Mutating a nanobody against a Brevibacillus TNase-like protein

The target is a TNase-like domain-containing protein from Brevibacillus, possibly just one domain of it. The site is mostly strands and loops, mixing charged and aromatic side chains. All structures and outcomes here come from a prediction model's assessment of each interface, not from measurement.

Target sequence: MIFLSDHMKETADIMAGYITGRLFVENGTVGIQRSNGQELYLGEGDHIEVRNGDEYQPVTTWDALTAKTVEGWPLYAGLYARVKQMEKETLTVVEVSDSVTKLIYGIYFSRELAEQAVAKSDKNWWSGEPVYKELKGVSCEI

Starting nanobody: QVQLVESGGGLVQVGGSLRLSCVVSGSTISIPFIGWYRQAPGKRREMVADIDSQGFAYYAGSVKGRFTISRDNAKKTSYLQMNNVKPEDTGVYYCRLFGPERYWGQGTQVTVSS

Computed backbone of the complex, before any changes:
Amino acid sequence: MIFLSDHMKETADIMAGYITGRLFVENGTVGIQRSNGQELYLGEGDHIEVRNGDEYQPVTTWDALTAKTVEGWPLYAGLYARVKQMEKETLTVVEVSDSVTKLIYGIYFSRELAEQAVAKSDKNWWSGEPVYKELKGVSCEI
Amino acid sequence: QVQLVESGGGLVQVGGSLRLSCVVSGSTISIPFIGWYRQAPGKRREMVADIDSQGFAYYAGSVKGRFTISRDNAKKTSYLQMNNVKPEDTGVYYCRLFGPERYWGQGTQVTVSS
């Protein structure tokens, strides 16, 4: 069996579409420090593997946060990691408000649902017209 | 508490060599991950090299082939061998551990002169 150098192994991982670097587990967060020093934070939806010898081991962010050495240090911190960040789920919601009072009537998962709710609303609630504002949800770590 | 002390900095001529040391103390930690960083005046601190407990080392592209990181487990020490130094290698060099917090040393100055 021919063993690749650490540089060749990392190059292969990068060519396979992984982000590579050092896993860190600090102050209740999990992240990867890339070779240029840039730090990326990782969440539960991200695919994380650490290298132990010549083998890759999948690690959840929960495992990274909770697994400790006998000395109480994060077990996987400092290991070479390769990750693929999954597309973060973002919630896109529609906020409905009154054009005059600016009061929020409701927040809905789609424009269609918002329009249905307005159609069923008490017309006396409105001082102006319904204003529909799409709120592209901030990335949430579920 | 864990402490890190860098040493070995100083003046070095362009093309010369210098060896930095980082001693880890105040802990019973088995050979932790150790990284070296540097900061030039007016610039951000940048990663230079690191080495894990299994001996896998990273190097920044700017130092690949010139610098070598190593560790001596018995002495709880990491070494950074700097060869063929360039003016852009001038800066304060820090070591760091990845632990439950970020642990930094105080730094050692390296100055590369012609």
């Amino acid at each position: 069996m021919i063993f690749l150098s650490d540089h060749m192994k990392e190059t292969a991982d990068i060519m396979a579409g992984y982000i590579t670097g050092r896993l860190f587990v600090e102050n209740g967060t999990v992240g990867i420090q890339r070779s240029n020093g840039q730090e990326l934070y990782l969440g539960e939806g991200d695919h994380i593997e650490v290298r132990n010898g010549d083998e890759y081991q999948p690690v959840t962010t929960w495992d990274a946060l909770t697994a400790k050495t006998v000395e109480g240090w994060p077990l996987y911190a400092g290991l070479y990691a390769r990750v693929k960040q999954m597309e973060k789920e973002t919630l896109t919601v529609v906020e409905v408000s009154d054009s005059v009072t600016k009061l929020i009537y409701g927040i809905y998962f789609s424009r269609e649902l918002a329009e249905q709710a307005v159609a069923k609303s008490d017309k006396n609630w409105w001082s102006g017209e319904p204003v529909y504002k799409e709120l592209k949800g901030v990335s949430c770590e579920i | 508490q864990v402490q890190l002390v860098e040493s070995g900095g100083g003046l070095v001529q362009v093309g010369g060599s210098l060896r930095l040391s980082c001693v880890v103390s105040g802990s019973t930690i088995s050979i932790p991950f150790i990284g070296w960083y540097r900061q030039a005046p007016g610039k951000r601190r940048e990663m230079v090299a690191d080495i894990d407990s299994q001996g896998f080392a990273y190097y920044a592209g700017s130092v690949k082939g010139r610098f070598t990181i190593s560790r001596d487990n018995a002495k709880k020490t990491s070494y950074l061998q700097m060869n063929n130094v360039k003016p852009e290698d001038t800066g304060v060099y820090y070591c760091r551990l990845f632990g439950p917090e970020r642990y930094w040393g105080q730094g050692t100055q390296v100055t590369v002169s012609s």

Both chains are numbered sequentially, without an antibody scheme. Every mutation is in the nanobody, and each mutant is built on and compared with the baseline, the best design so far.

What happens with serine 30 to threonine, phenylalanine 98 to arginine and proline 100 to isoleucine? Predicted affinity falls sharply, and the model finds no reliable pose. In the baseline's CDR3, Phe98 lies against target Arg22, Phe24 and Gln33, while Pro100 meets target Trp73 and makes a backbone hydrogen bond to Asn27. Arginine beside the target's Arg22 could be repelled. Ser30, in CDR1, only grazes the target.

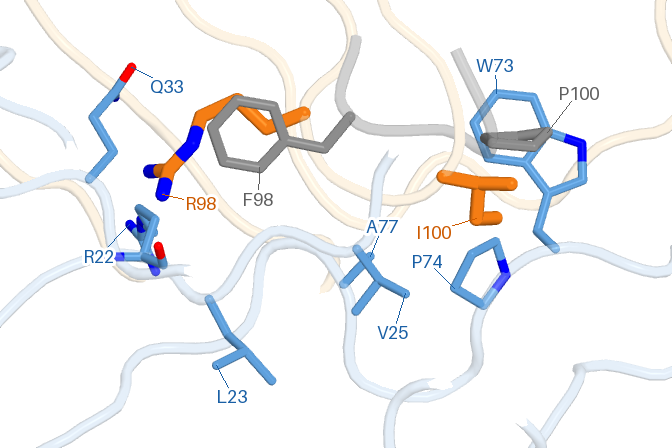
Arg98 and Ile100 overlaid on the baseline pose near target Arg22 and Trp73, with old side chains gray, new ones orange and target residues blue. The close-ups each come from a single predicted structure, whose polar contacts are dashed; some don't hold up in repeat predictions, and the text doesn't count them.

How about isoleucine 29 to tryptophan, phenylalanine 56 to serine and glycine 99 to alanine? This mutant scores far below the baseline, with no dependable placement. Ile29 in CDR1 normally rests on target Trp73, and Phe56 in CDR2 on target Asp6, Arg51 and Tyr80. Serine cannot cover the same surface, while tryptophan and alanine may crowd their surroundings.

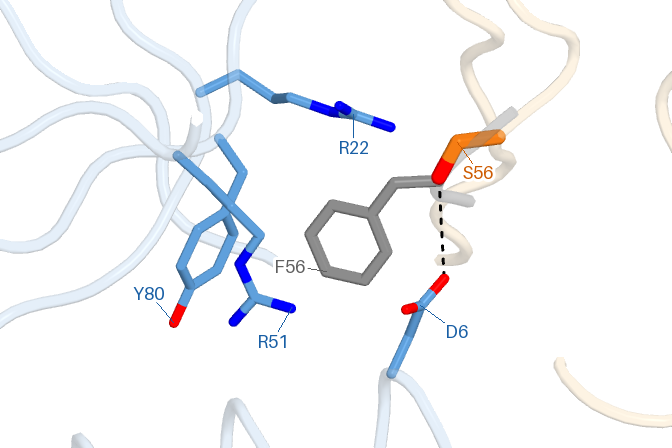
Phenylalanine 56 to serine, near target Asp6, Arg51 and Tyr80.

What comes of phenylalanine 33 to aspartate, phenylalanine 56 to tyrosine and proline 100 to leucine? The calculation strongly disfavors them and leaves the pose uncertain. Aspartate puts a charge where CDR1's Phe33 contacts target Arg22 and Gly78. Tyrosine adds only a hydroxyl, while leucine removes the proline ring that may shape CDR3.

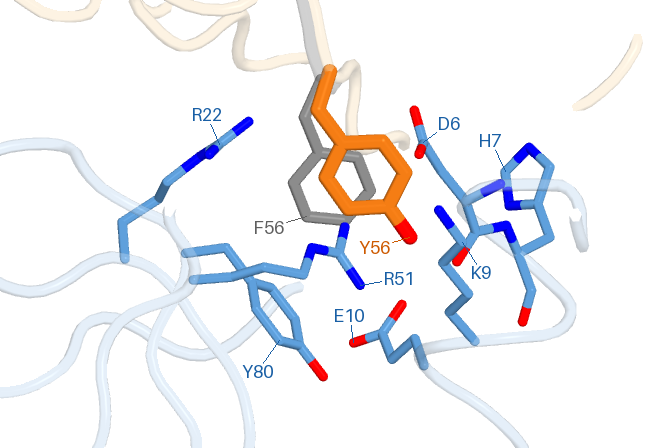
Tyr56 overlaid on the baseline pose near target Asp6, Arg51 and Tyr80.

What do proline 32 to asparagine and phenylalanine 33 to glycine do? The mutant is predicted to bind far better and becomes the baseline. Pro32 has no lasting contact, whereas Asn32 hydrogen bonds to the target backbone at Leu75 and Ala77. Gly33 gives up the ring's packing and just brushes target Ala77 and Gly78. Removing that bulk may let the asparagine's amide reach the target loop, although neither mutation is tested alone.

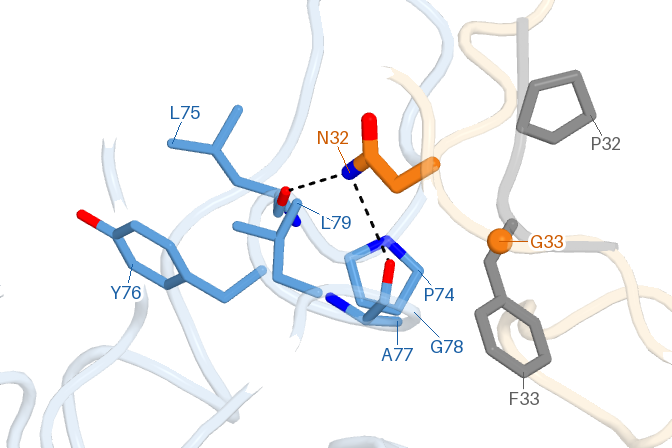
Asn32 and Gly33 beside target Leu75 to Leu79, with the old binder overlaid on the new pose.

Where do aspartate 50 to tyrosine, aspartate 52 to glutamate and proline 100 to lysine lead? Predicted affinity drops steeply, and no clear pose emerges. Both CDR2 aspartates form salt bridges with target Arg22 in the baseline. Tyrosine removes one charge, glutamate may carry the other too far, and lysine replaces Pro100's compact contact with target Trp73 and Pro74.

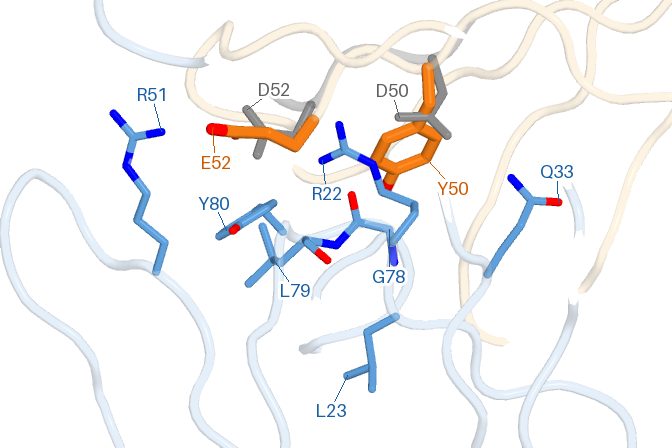
Tyr50 and Glu52 overlaid on the baseline pose around target Arg22.

And asparagine 32 to histidine, aspartate 50 to tyrosine and phenylalanine 56 to asparagine? Together they score far lower, without a trustworthy pose. Histidine may not reproduce Asn32's hydrogen bonds to the target backbone, tyrosine cannot keep Asp50's salt bridge, and asparagine offers less packing surface than Phe56.

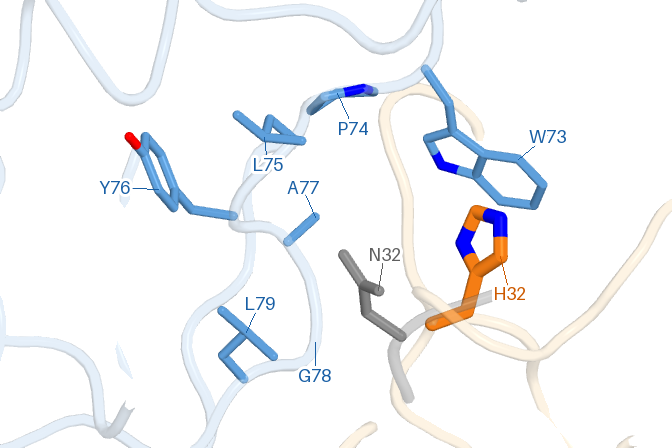
His32 overlaid on the baseline pose near target Leu75 and Ala77.

How does the nanobody fare with tyrosine 58 to asparagine, phenylalanine 98 to leucine and glycine 99 to leucine? It is predicted to bind much worse, and its position is unresolved. Tyr58 in CDR2 has broad baseline contacts, including hydrogen bonds to target Glu10 and Thr20. Leucine lacks Phe98's flat face, and a side chain at 99 may not fit where glycine skims target Val25 and Trp73.

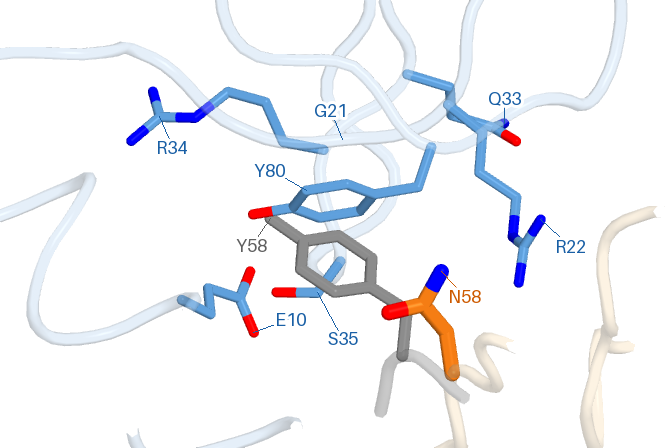
Tyrosine 58 to asparagine, near target Glu10, Ser35 and Tyr80.

What follows from aspartate 52 to tyrosine, phenylalanine 56 to asparagine and tyrosine 58 to glutamine? The calculation heavily disfavors this CDR2 and cannot place the binder with confidence. Two aromatic contacts shrink, and the charge that Asp52 offers target Arg22 disappears. Their separate costs are unknown.

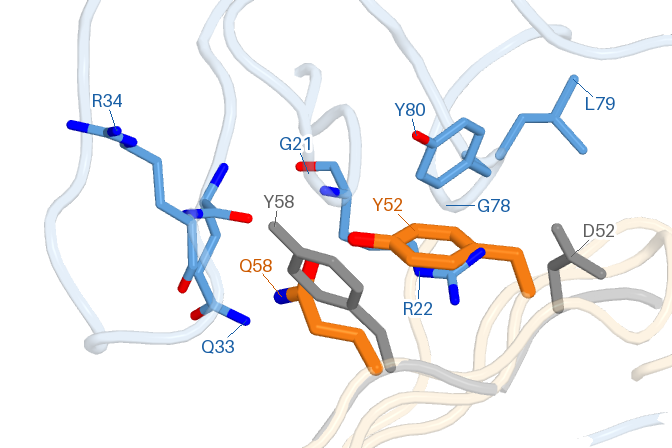
Tyr52 and Gln58 overlaid on the baseline pose near target Arg22 and Tyr80.

What about phenylalanine 56 to tyrosine with glycine 99 to proline? The pair scores far below the baseline and yields no firm pose. Tyrosine keeps the ring that meets target Arg51 and Tyr80. Proline is the more drastic substitution, since it may forbid a CDR3 backbone shape that glycine allows.

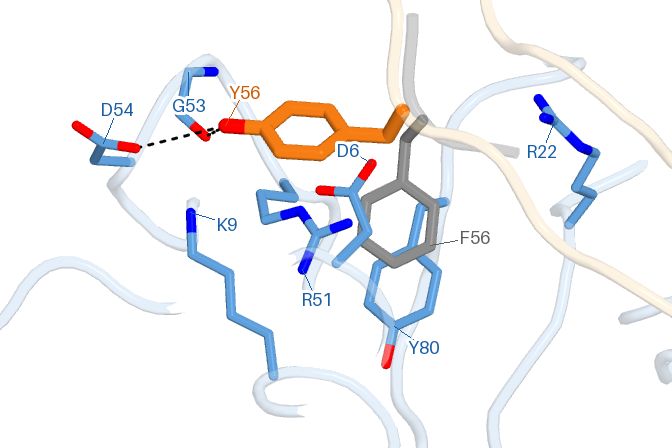
Phenylalanine 56 to tyrosine, near target Asp6, Arg51 and Tyr80.

What is the effect of serine 27 to alanine and isoleucine 29 to serine? Predicted affinity rises, and both mutations join the baseline. Ile29 packs against target Glu71 and Trp73, whereas Ser29 hydrogen bonds to Glu71, so a hydroxyl plausibly suits that carboxylate better. Ala27 adds a faint touch on target Trp73, where Ser27 has no steady contact.

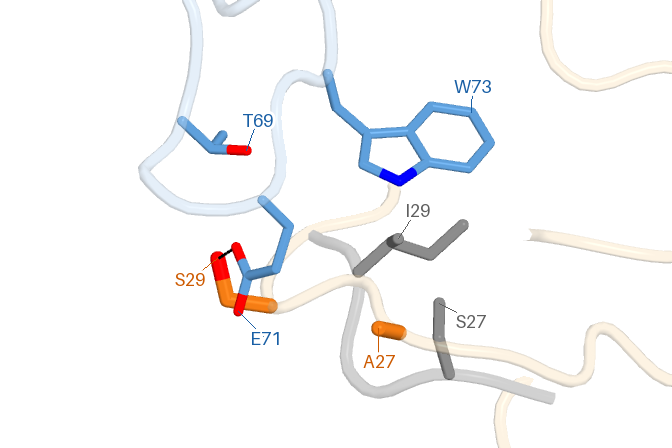
Ala27 and Ser29 near target Glu71 and Trp73.

How do glycine 33 to proline and proline 100 to valine compare? They are strongly disfavored by the calculation, with no convincing pose. Proline adds bulk and rigidity where Gly33 brushes target Ala77 and Gly78. Valine stays nonpolar but lacks Pro100's backbone constraint beside target Trp73 and Pro74.

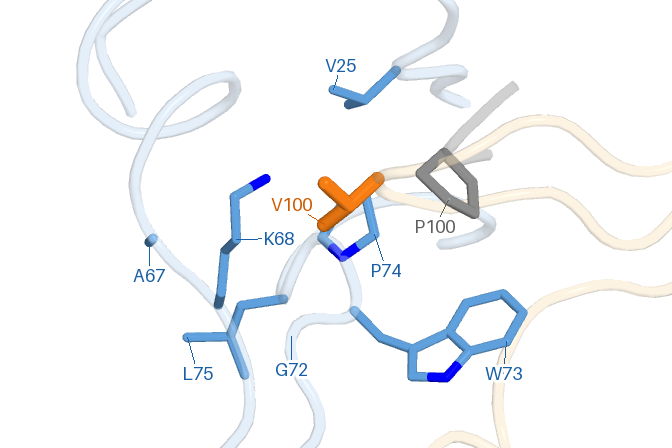
Val100 overlaid on the baseline pose near target Trp73 and Pro74.

What happens with aspartate 50 to histidine and proline 100 to serine? Predicted binding is again much weaker and the pose uncertain. Histidine cannot replace Asp50's negative charge at target Arg22, and serine gives up the ring against target Trp73. Either could be responsible.

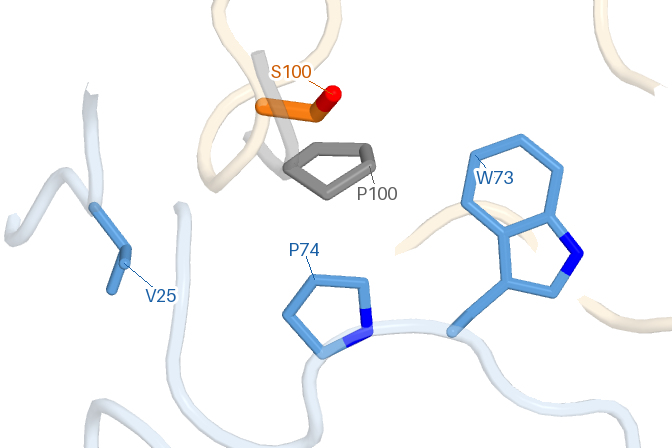
Proline 100 to serine, near target Val25, Trp73 and Pro74.

What comes of threonine 28 to isoleucine, serine 53 to arginine and tyrosine 58 to asparagine? This mutant scores above the baseline and replaces it. Ile28 keeps threonine's contact with target Trp73, and its greasier side chain may suit the indole. Position 53 has no steady contact before or after. Asn58 trades tyrosine's wider contacts, including a hydrogen bond to target Glu10, for packing on target Tyr80. The contacts do not clearly explain the gain, but they suggest that the earlier Asn58 mutant suffers from its CDR3 leucines.

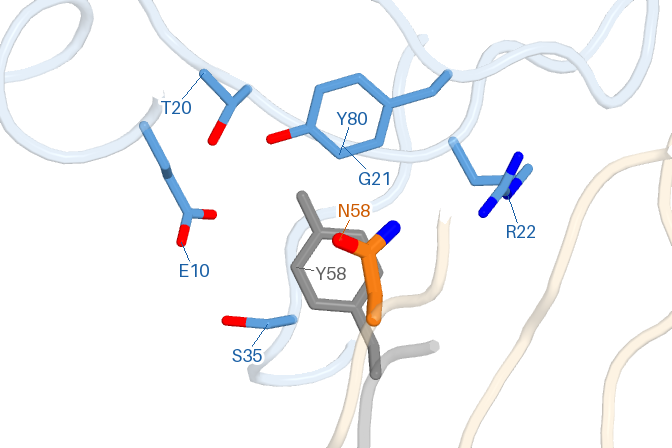
Tyrosine 58 to asparagine, near target Glu10 and Tyr80.

Where do serine 29 to proline and arginine 96 to isoleucine lead? Predicted affinity falls a long way, and the pose shifts. Pro29 packs on target Glu71 and Trp73 but loses serine's hydrogen bonds. In CDR3, Arg96 has a salt bridge to target Glu26 and a hydrogen bond to Gln33, while Ile96 merely grazes Gln33. The binder's Asn32 also loses its hydrogen bonds, suggesting that these polar contacts support one another.

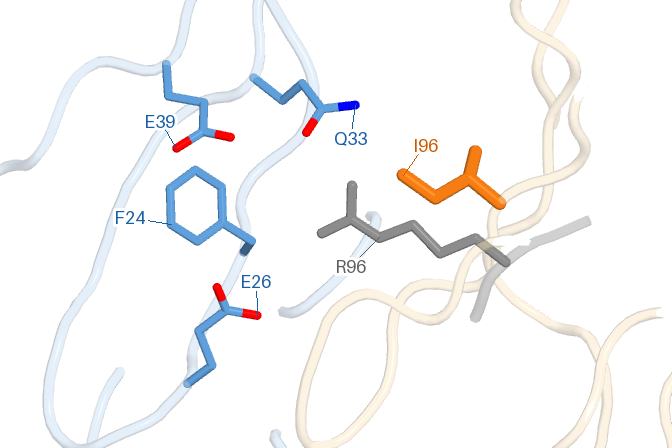
Arginine 96 to isoleucine, near target Glu26 and Gln33.

And phenylalanine 56 to tyrosine, asparagine 58 to aspartate and phenylalanine 98 to tyrosine? The mutant is predicted to bind worse. Both tyrosines largely keep the phenylalanines' contacts, hinting that Tyr56 is not the main problem in earlier mutants. Asp58 still meets target Tyr80 but sits near target Glu10, where like charges probably repel. The binder's Asp50 also loses its hydrogen bond to target Gln33.

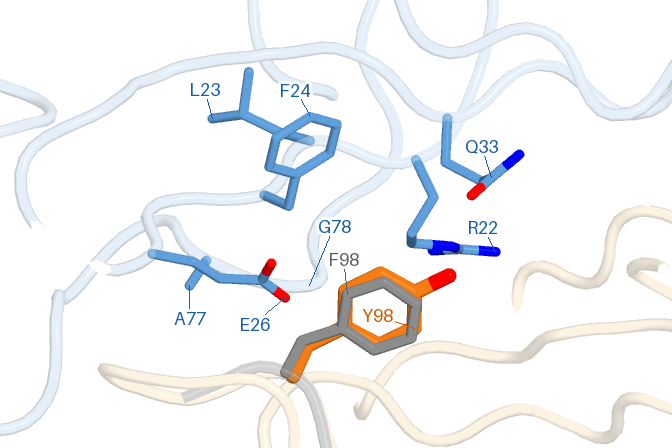
Phenylalanine 98 to tyrosine, near target Arg22, Phe24 and Gly78.

The best design overall carries Ala27, Ile28, Ser29, Asn32, Gly33, Arg53 and Asn58. It scores far above the start, with a confidently modelled interface.

Final nanobody: QVQLVESGGGLVQVGGSLRLSCVVSGAISSINGIGWYRQAPGKRREMVADIDRQGFANYAGSVKGRFTISRDNAKKTSYLQMNNVKPEDTGVYYCRLFGPERYWGQGTQVTVSS

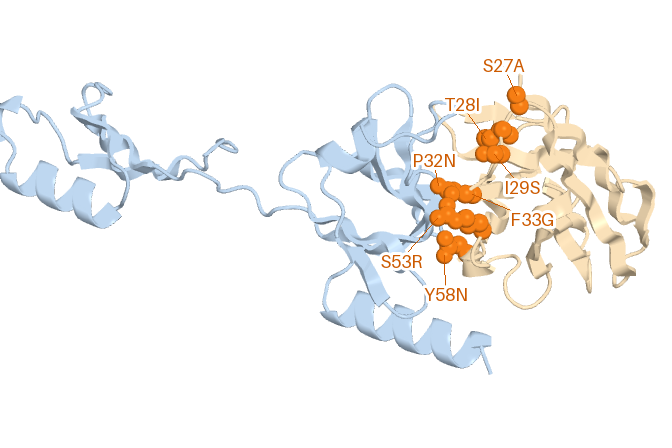
The final complex, with the target pale blue, the binder pale orange and side chains that differ from the start as orange spheres.

What does this target want from a binder? The predictions favor short acidic side chains at binder positions 50 and 52 for target Arg22, and arginines at 96 and 102 for target Glu26 and Glu39. They favor aromatic rings at 56, against target Arg51 and Tyr80, and at 98, against target Arg22 and Phe24. Binder Ile28, Leu97, Pro100 and Tyr103 gather around target Trp73. In CDR1, the preferred arrangement is a small hydrogen bond donor at 29 for target Glu71, and Asn32 beside Gly33 to reach the target backbone at Leu75 and Ala77.

The calculation disfavors every mutant that replaces binder Asp50, Asp52, Arg96, Gly99 or Pro100, or that puts a small polar residue at 56 or a negative charge at 58. Because mutations always come in groups, these are patterns to avoid rather than isolated effects.